Interviewer: The target is a DUF6194 domain-containing protein from Brevibacterium.

Target sequence: MHEIIDRFHTLDGLLHIAPEAGGPYPELTWGDHFFYFAPDGEVLANTQPFATIITKDYPDDTASELSAPDRWRLNLHIGRARFSALFGEPGPDVDANADTPGQQSVTDAIHPHPLYRRQGWVAVVNPGSRTEKQVDELLIAAHDDARHRWERAQS

Starting binder: MSEEEKRRIYKEKLKEAAEELSKEKLSRSEVARIASEALELAGFLRKYVEPEIYLAVKVAGDHLALFSRGDRAMVEAFRDAIEKLLKELD

Predicted starting complex, target first:
């Protein structure tokens, strides 16, 4: 995890929010990471993170089996075009818990996001050496797309 | 409309959104709609509160939208973050 977080910190305009005890953020968000493109430190209401790391399961997001020890999931917003190049067109009504069982829990493999594949999100449980190069390329692409969205919002 | 009047109107609308989040039976789509509206209202109000108070609402709202629409505990956590913002406007 530290290597990926360090990689994010090399990117221009990065705002990293890592909720923890003693801060203003709800306890349910503790241990998770949010990466925004926010070069002025301000996150507008309609700006979403371009990447996240989650460290636990949620009631409607359990396919990655993150309740097991030392498991975490990197999520990247790579956009529909890059998503389609990797996986083809996503189905219109895919239930994350009804998708390919067991495949969403495989570590160090890039998969469609369990919930948000239609929005161009991918997921990687415990990224490692097998996906290192591709994850780095997609991380850079997600950041670049976020920068362009921010630039278009400047009017 | 004066800045004071804008703040009052948006505060009241955000309070209404927080009350909607207190309902026992919300579908995932209802949670998403209310959360989107609440985040927009908090965004208008962000200049009247400490930045960390707004960011707590923003992060909780994004967490809810991305991971936890069906998690009642996370809906309540988001509502609680909103209530803290509303108190700071007093």
């Amino acid at each position: 995890m530290h290597e990926i977080i360090d990689r994010f910190h090399t990117l221009d305009g990065l705002l990293h929010i890592a909720p923890e005890a003693g801060g203003p953020y709800p306890e349910l968000t503790w241990g998770d990471h949010f990466f925004y493109f926010a070069p002025d430190g301000e996150v507008l209401a309609n700006t979403q993170p371009f990447a996240t790391i989650i460290t636990k399961d949620y009631p409607d997001d359990t396919a990655s089996e993150l309740s097991a020890p030392d498991r975490w999931r990197l999520n990247l917003h790579i956009g529909r075009a890059r998503f389609s190049a990797l996986f083809g067109e996503p189905g219109p009504d895919v239930d994350a818990n009804a998708d390919t069982p067991g495949q969403q829990s495989v570590t160090d493999a890039i998969h469609p996001h369990p919930l948000y594949r239609r929005q161009g999100w991918v997921a990687v449980v415990n990224p490692g050496s097998r996906t290192e190069k591709q994850v780095d390329e997609l991380l850079i692409a997600a950041h670049d797309d976020a920068r362009h969205r921010w630039e278009r919002a400047q009017s | 409309m004066s800045e004071e009047e804008k703040r009052r109107i948006y505060k009241e609308k955000l309070k209404e959104a927080a009350e909607e989040l207190s309902k026992e039976k919300l579908s995932r789509s209802e949670v998403a709609r209310i959360a989107s509206e609440a985040l927009e209202l908090a965004g208008f109000l962000r200049k009247y509160v400490e930045p960390e108070i707004y960011l707590a609402v923003k992060v909780a709202g994004d967490h809810l939208a991305l991971f936890s629409r069906g998690d009642r505990a996370m809906v309540e956590a988001f509502r609680d973050a909103i209530e803290k913002l509303l108190k700071e406007l007093d």

Designer: All structures and binding outcomes here are predictions, with no measurements behind them.

Interviewer: The first mutant changes P to K at position 51 and H to R at 63. Binder P51 has no steady contact; H63 touches target T29, D32, F34 and Y58. Is the prediction better, worse or a tie?

Designer: Better, so this becomes the reference. K51 hydrogen-bonds to the target's G41 backbone. R63 keeps target F34 and Y58 and forms a salt bridge with D61. A long, positive side chain plausibly suits that acidic loop, though either mutation could be responsible.

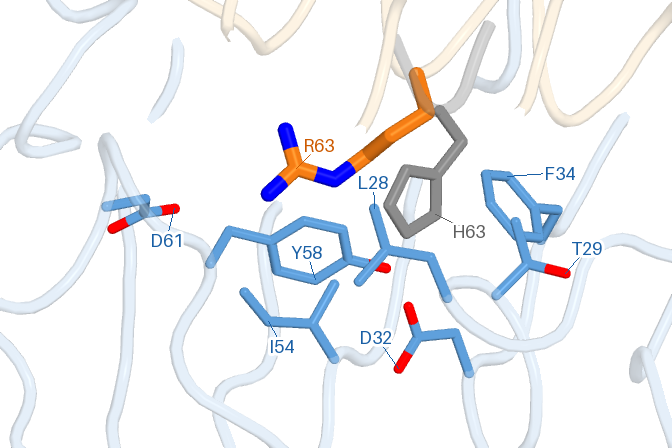
H to R at 63 near target F34, Y58 and D61, with the old side chain gray, the new orange and target residues blue. Throughout, dashed lines are the polar contacts of just the one model drawn; the description keeps to bonds found in a majority of the models.

Interviewer: Next come K to V at 58, A to G at 60 and F to V at 67. Binder K58 hydrogen-bonds to the target backbone at L44, A45 and T47, A60 grazes P26, and F67 contacts T52, Y116 and W121. Should I order it?

Designer: No, predicted binding drops sharply, and no reliable complex emerges. Valine cannot make lysine's side-chain hydrogen bonds or fill an aromatic ring's space, and glycine may loosen the helix.

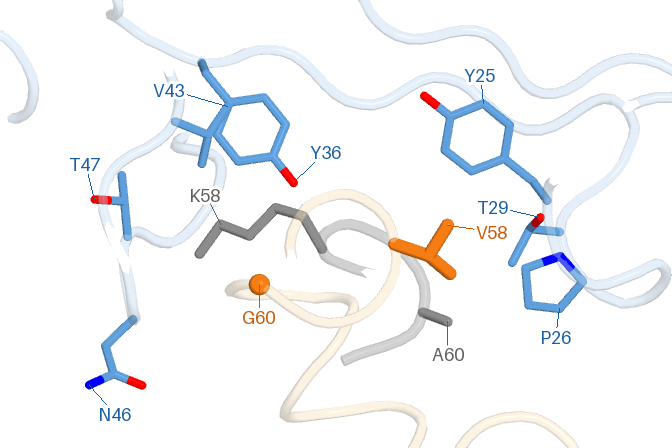
K to V at 58 and A to G at 60, near target P26, V43 and T47.

Interviewer: Take L to H at 55, D to H at 62 and A to E at 73. Binder L55 rests on target I17, Y25 and V43, D62 contacts Y36 and P49, and A73 skims L28 and P59. Do these help or spoil binding?

Designer: They are predicted to help, and all three enter the reference. H62 nestles against target F34, P49, T52 and W121 and hydrogen-bonds to Q48. H55 meets target L15, I17 and Y25, while E73 meets P59. Histidine probably suits position 62 by combining ring packing with a polar bond, but its contribution isn't isolated.

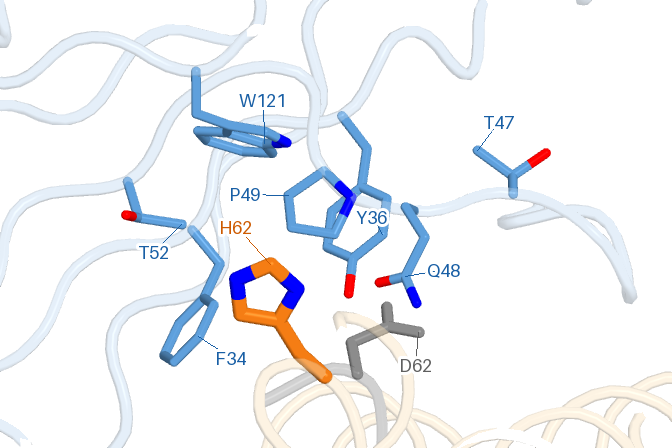
D to H at 62, among target F34, Q48, P49, T52 and W121.

Interviewer: Now L to M at 39 and F to E at 44. Binder L39 brushes target A45 and Q48, and F44 leans on A45. True or false: this should outperform the reference.

Designer: False, they tie in the prediction, so the reference stays. M39 remains marginal and E44 makes no lasting contact, suggesting that the ring at 44 adds little.

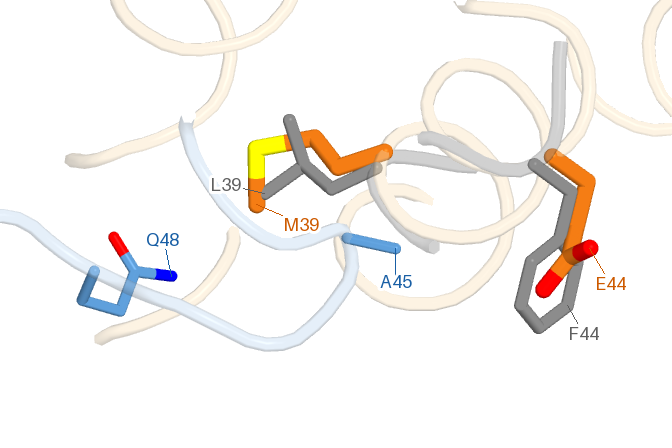
L to M at 39 and F to E at 44, beside target A45 and Q48.

Interviewer: Consider L to P at 39, R to M at 69 and E to Q at 73. Binder L39 is peripheral, R69's backbone bonds to target D60, and E73 touches P59. Does predicted binding improve?

Designer: No, it gets much worse. M69 keeps the backbone bond, Q73 leaves target P59, and P39 only grazes A45. Since methionine is tolerated at 39, I suspect proline disrupts the binder's second helix.

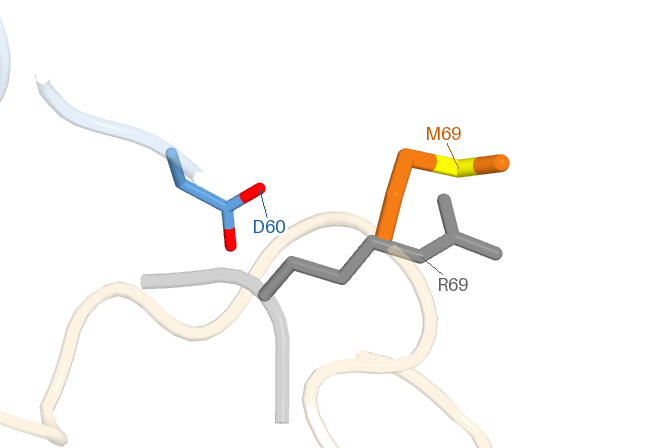
R to M at 69 near target D60, with the old binder laid onto the new pose.

Interviewer: How would you tag R to W at 63 with D to K at 71? Binder R63 lies against target Y58 and Y116 and pairs with D60 and D61; D71 touches P59.

Designer: Far worse, as modelled. W63 keeps both tyrosines but cannot form the salt bridges, and K71 touches target P59 and D60. Binder H62 also loses target F34 and T52. Lost charge pairing and a bulky ring unsettling its neighbour could both contribute.

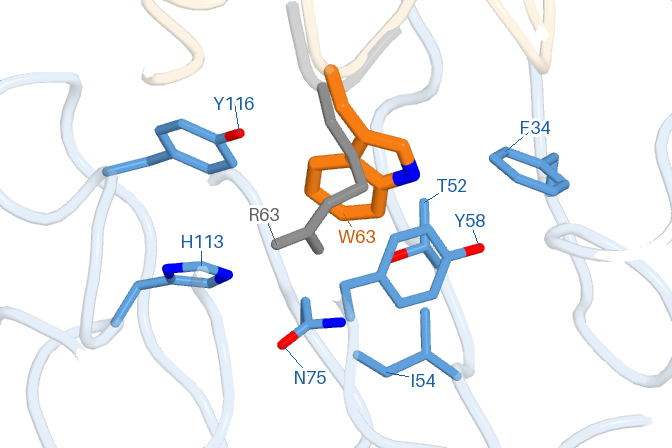
R to W at 63, near target F34, Y58 and Y116.

Interviewer: What about K to Q at 51 and H to L at 62? Binder K51 now hardly reaches target G41, while H62 sits among F34, Q48, P49, T52 and W121. Is it worth ordering?

Designer: No, expect much weaker binding. Q51 gains hydrogen bonds to the target backbone at G41 and V43, but L62 retains only a touch on Q48. The pocket seems to want more than a greasy side chain.

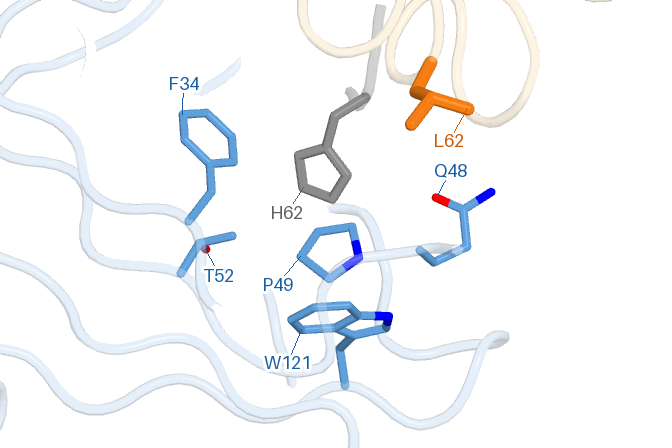
H to L at 62, near target F34, Q48 and W121.

Interviewer: Then there's A to L at 65, F to I at 67 and A to F at 81. These binder residues now only skim target Q48, Q119 and P26, respectively. Is the change likely to help or hurt?

Designer: It is predicted to hurt. L65's backbone bonds to target Y116, I67 meets F34, I54 and Y58, and F81 covers P24 through P26. Yet binder H55 loses target Y25, and A56 loses P24. The added bulk may displace the binder's third helix.

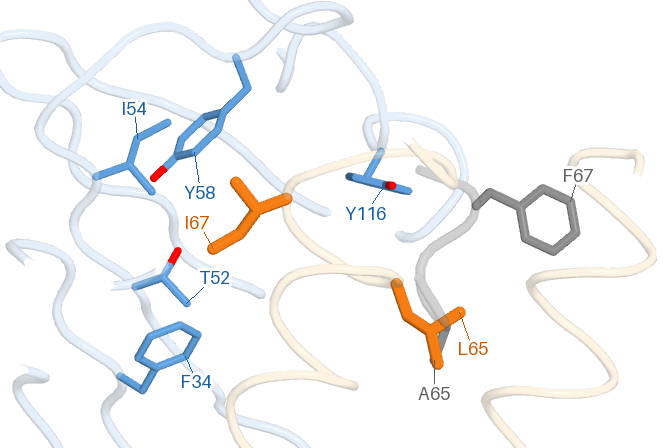
F to I at 67 and A to L at 65 near target I54, Y58 and Y116, with the old binder laid onto the new pose.

Interviewer: Try E to D at 52, K to R at 58 and A to Y at 77. Binder E52 touches target P24, K58 grips the backbone from L44 to T47, and A77 touches P26. True or false: this beats the reference.

Designer: False, the predictions are level, and the reference stands. D52 adds a hydrogen bond to target Y25, and Y77 reaches L28. R58 keeps the bonds to target A45 and T47, so another long, positive donor apparently serves there.

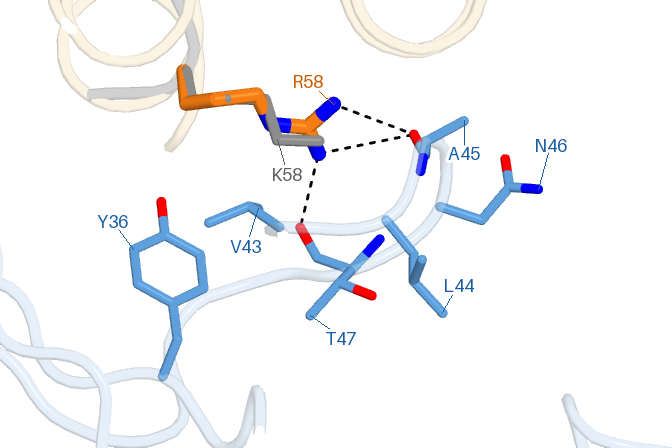
K to R at 58, beside target V43, A45 and T47.

Interviewer: Next are A to Y at 56, H to Y at 62 and S to H at 68. Binder A56 rests on target P24 and Y25, H62 occupies its pocket, and S68 grazes D60 and Y116. Does binding improve?

Designer: No, it is computed to be far worse. Y62 keeps target F34, P49 and T52 but loses W121 and the Q48 bond. Y56 finds no new partners, and H68 has no steady one. The tyrosines may be too large for these sites.

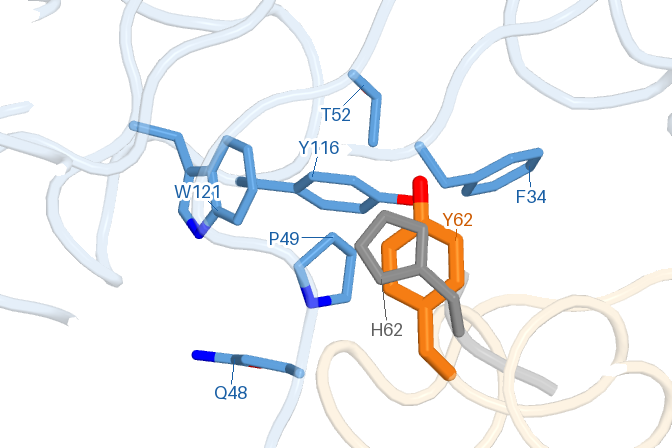
H to Y at 62, among target F34, Q48, P49, T52 and W121.

Interviewer: Tag this one: E to Q at 40, A to Q at 60 and R to H at 63. Binder E40 hydrogen-bonds to target N46, A60 touches P26, and R63 pairs with D60 and D61.

Designer: Much worse in the prediction, and the binder shifts. Q40 keeps its bond, Q60 bonds to the target's P24 backbone, and H63 returns to T29, D32, F34 and Y58. Losing arginine's salt bridges is again a plausible cost, although Q60 might also push the helix aside.

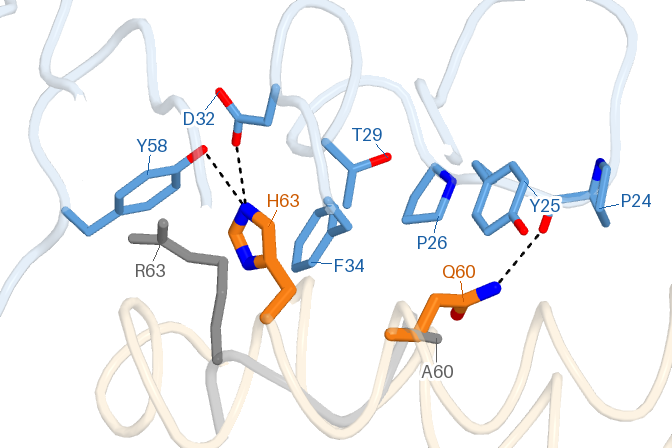
R to H at 63 and A to Q at 60 near target P26, D32 and Y58, with the old binder laid onto the new pose.

Interviewer: Would you order V to M at 59, L to Q at 66 and A to D at 77? Binder V59 sits against target I17, Y25, T29 and F34, L66 against Y116 and W121, and A77 against P26.

Designer: No, predicted binding falls steeply, leaving no trustworthy pose to inspect. Methionine may overfill valine's niche, while glutamine and aspartate bring polar groups to hydrophobic surfaces.

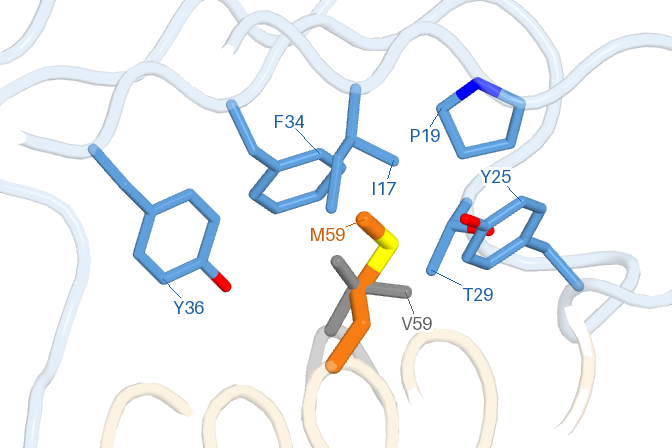
V to M at 59, near target I17, Y25, T29 and F34.

Interviewer: Now G to R at 43, R to E at 46 and Y to W at 54. Binder G43 brushes target A45, R46 pairs with E42, and Y54 bonds to the V43 and L44 backbone. Helpful or harmful?

Designer: Harmful, according to the prediction. R43 takes over the salt bridge to target E42, but E46 puts a negative charge beside that same residue. W54 keeps only the V43 bond. Repulsion and the lost hydrogen bond may outweigh the new pairing.

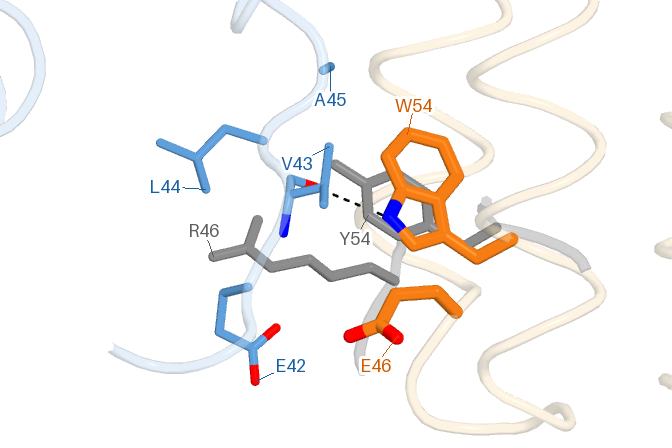
Y to W at 54 and R to E at 46, beside target E42, V43 and L44.

Interviewer: Take E to K at 40 and E to Q at 52. Binder E40 bonds to target N46, and E52 touches P24. True or false: this is expected to win.

Designer: False, it ties, and neither mutation is kept. K40 drops the bond and Q52 still touches target P24, so neither negative charge appears essential.

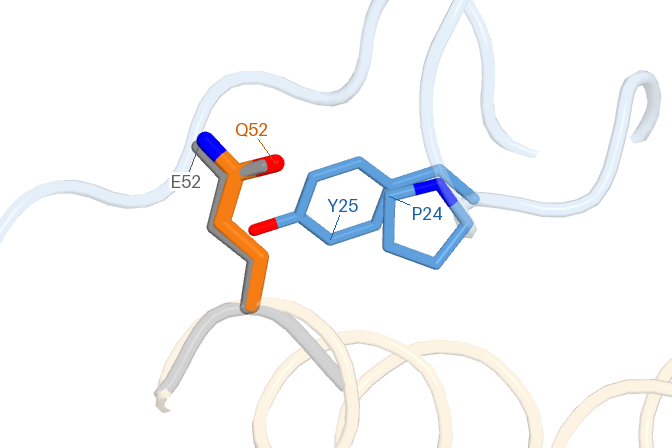
E to Q at 52, near target P24 and Y25.

Interviewer: How about E to D at 40, R to W at 46 and H to I at 55? Binder E40 contacts target N46, R46 pairs with E42, and H55 covers L15, I17 and Y25. Is binding better?

Designer: No, the modelled binding is far poorer. D40 scarcely reaches the target, W46 touches E42 without a salt bridge, and I55 loses L15. Binder V59 also leaves target I17. As position 40 tolerates lysine, the other two mutations are likelier causes.

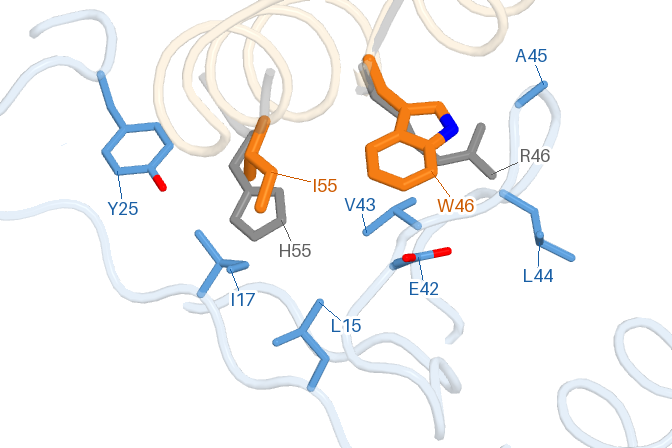
H to I at 55 and R to W at 46, near target L15, I17, Y25 and E42.

Interviewer: Consider E to D at 40, I to V at 53 and E to S at 73. These binder residues touch target N46, P24 and P59, respectively. Better, worse or tie?

Designer: A predicted tie, leaving the reference unchanged. D40 touches target N46 without the hydrogen bond, V53 keeps P24, and S73 only skims L28 and P59. These positions look forgiving, which further suggests that changes at 40 and 73 aren't behind the earlier drops.

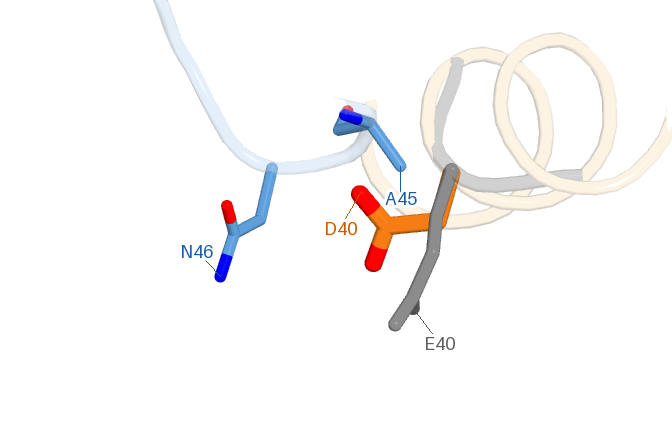
E to D at 40, beside target A45 and N46.

Interviewer: Which design comes out best overall?

Designer: The third mutant, carrying K51, H55, H62, R63 and E73. It has a confidently modelled interface and is predicted to bind far better than the start.

Its sequence: MSEEEKRRIYKEKLKEAAEELSKEKLSRSEVARIASEALELAGFLRKYVEKEIYHAVKVAGHRLALFSRGDREMVEAFRDAIEKLLKELD

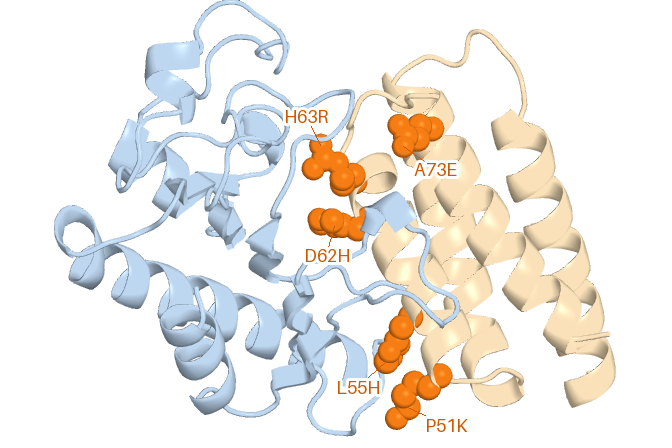
The whole final complex, with the target pale blue, the binder pale orange and side chains that differ from the start as orange spheres.

Interviewer: So what does this target want from a binder?

Designer: The predictions favor an interface carried by the binder's third helix, though grouped mutations leave individual roles inferred. They favor histidine at 62, against target F34, Q48 and W121, and arginine at 63, facing target D60 and D61. Binder H55, V59 and L66 cover hydrophobic patches, with alanines fitting at 56 and 60. Tyrosine at 54 and lysine or arginine at 58 supply hydrogen bonds to the target backbone between V43 and T47, while binder R46 complements target E42.

Binder positions 40, 44, 52, 53 and 73 tolerate some variation. The predictions argue against proline within a helix, an acid facing target E42, polar replacements for hydrophobic contacts, and extra bulk that adds contacts while disturbing the central ones.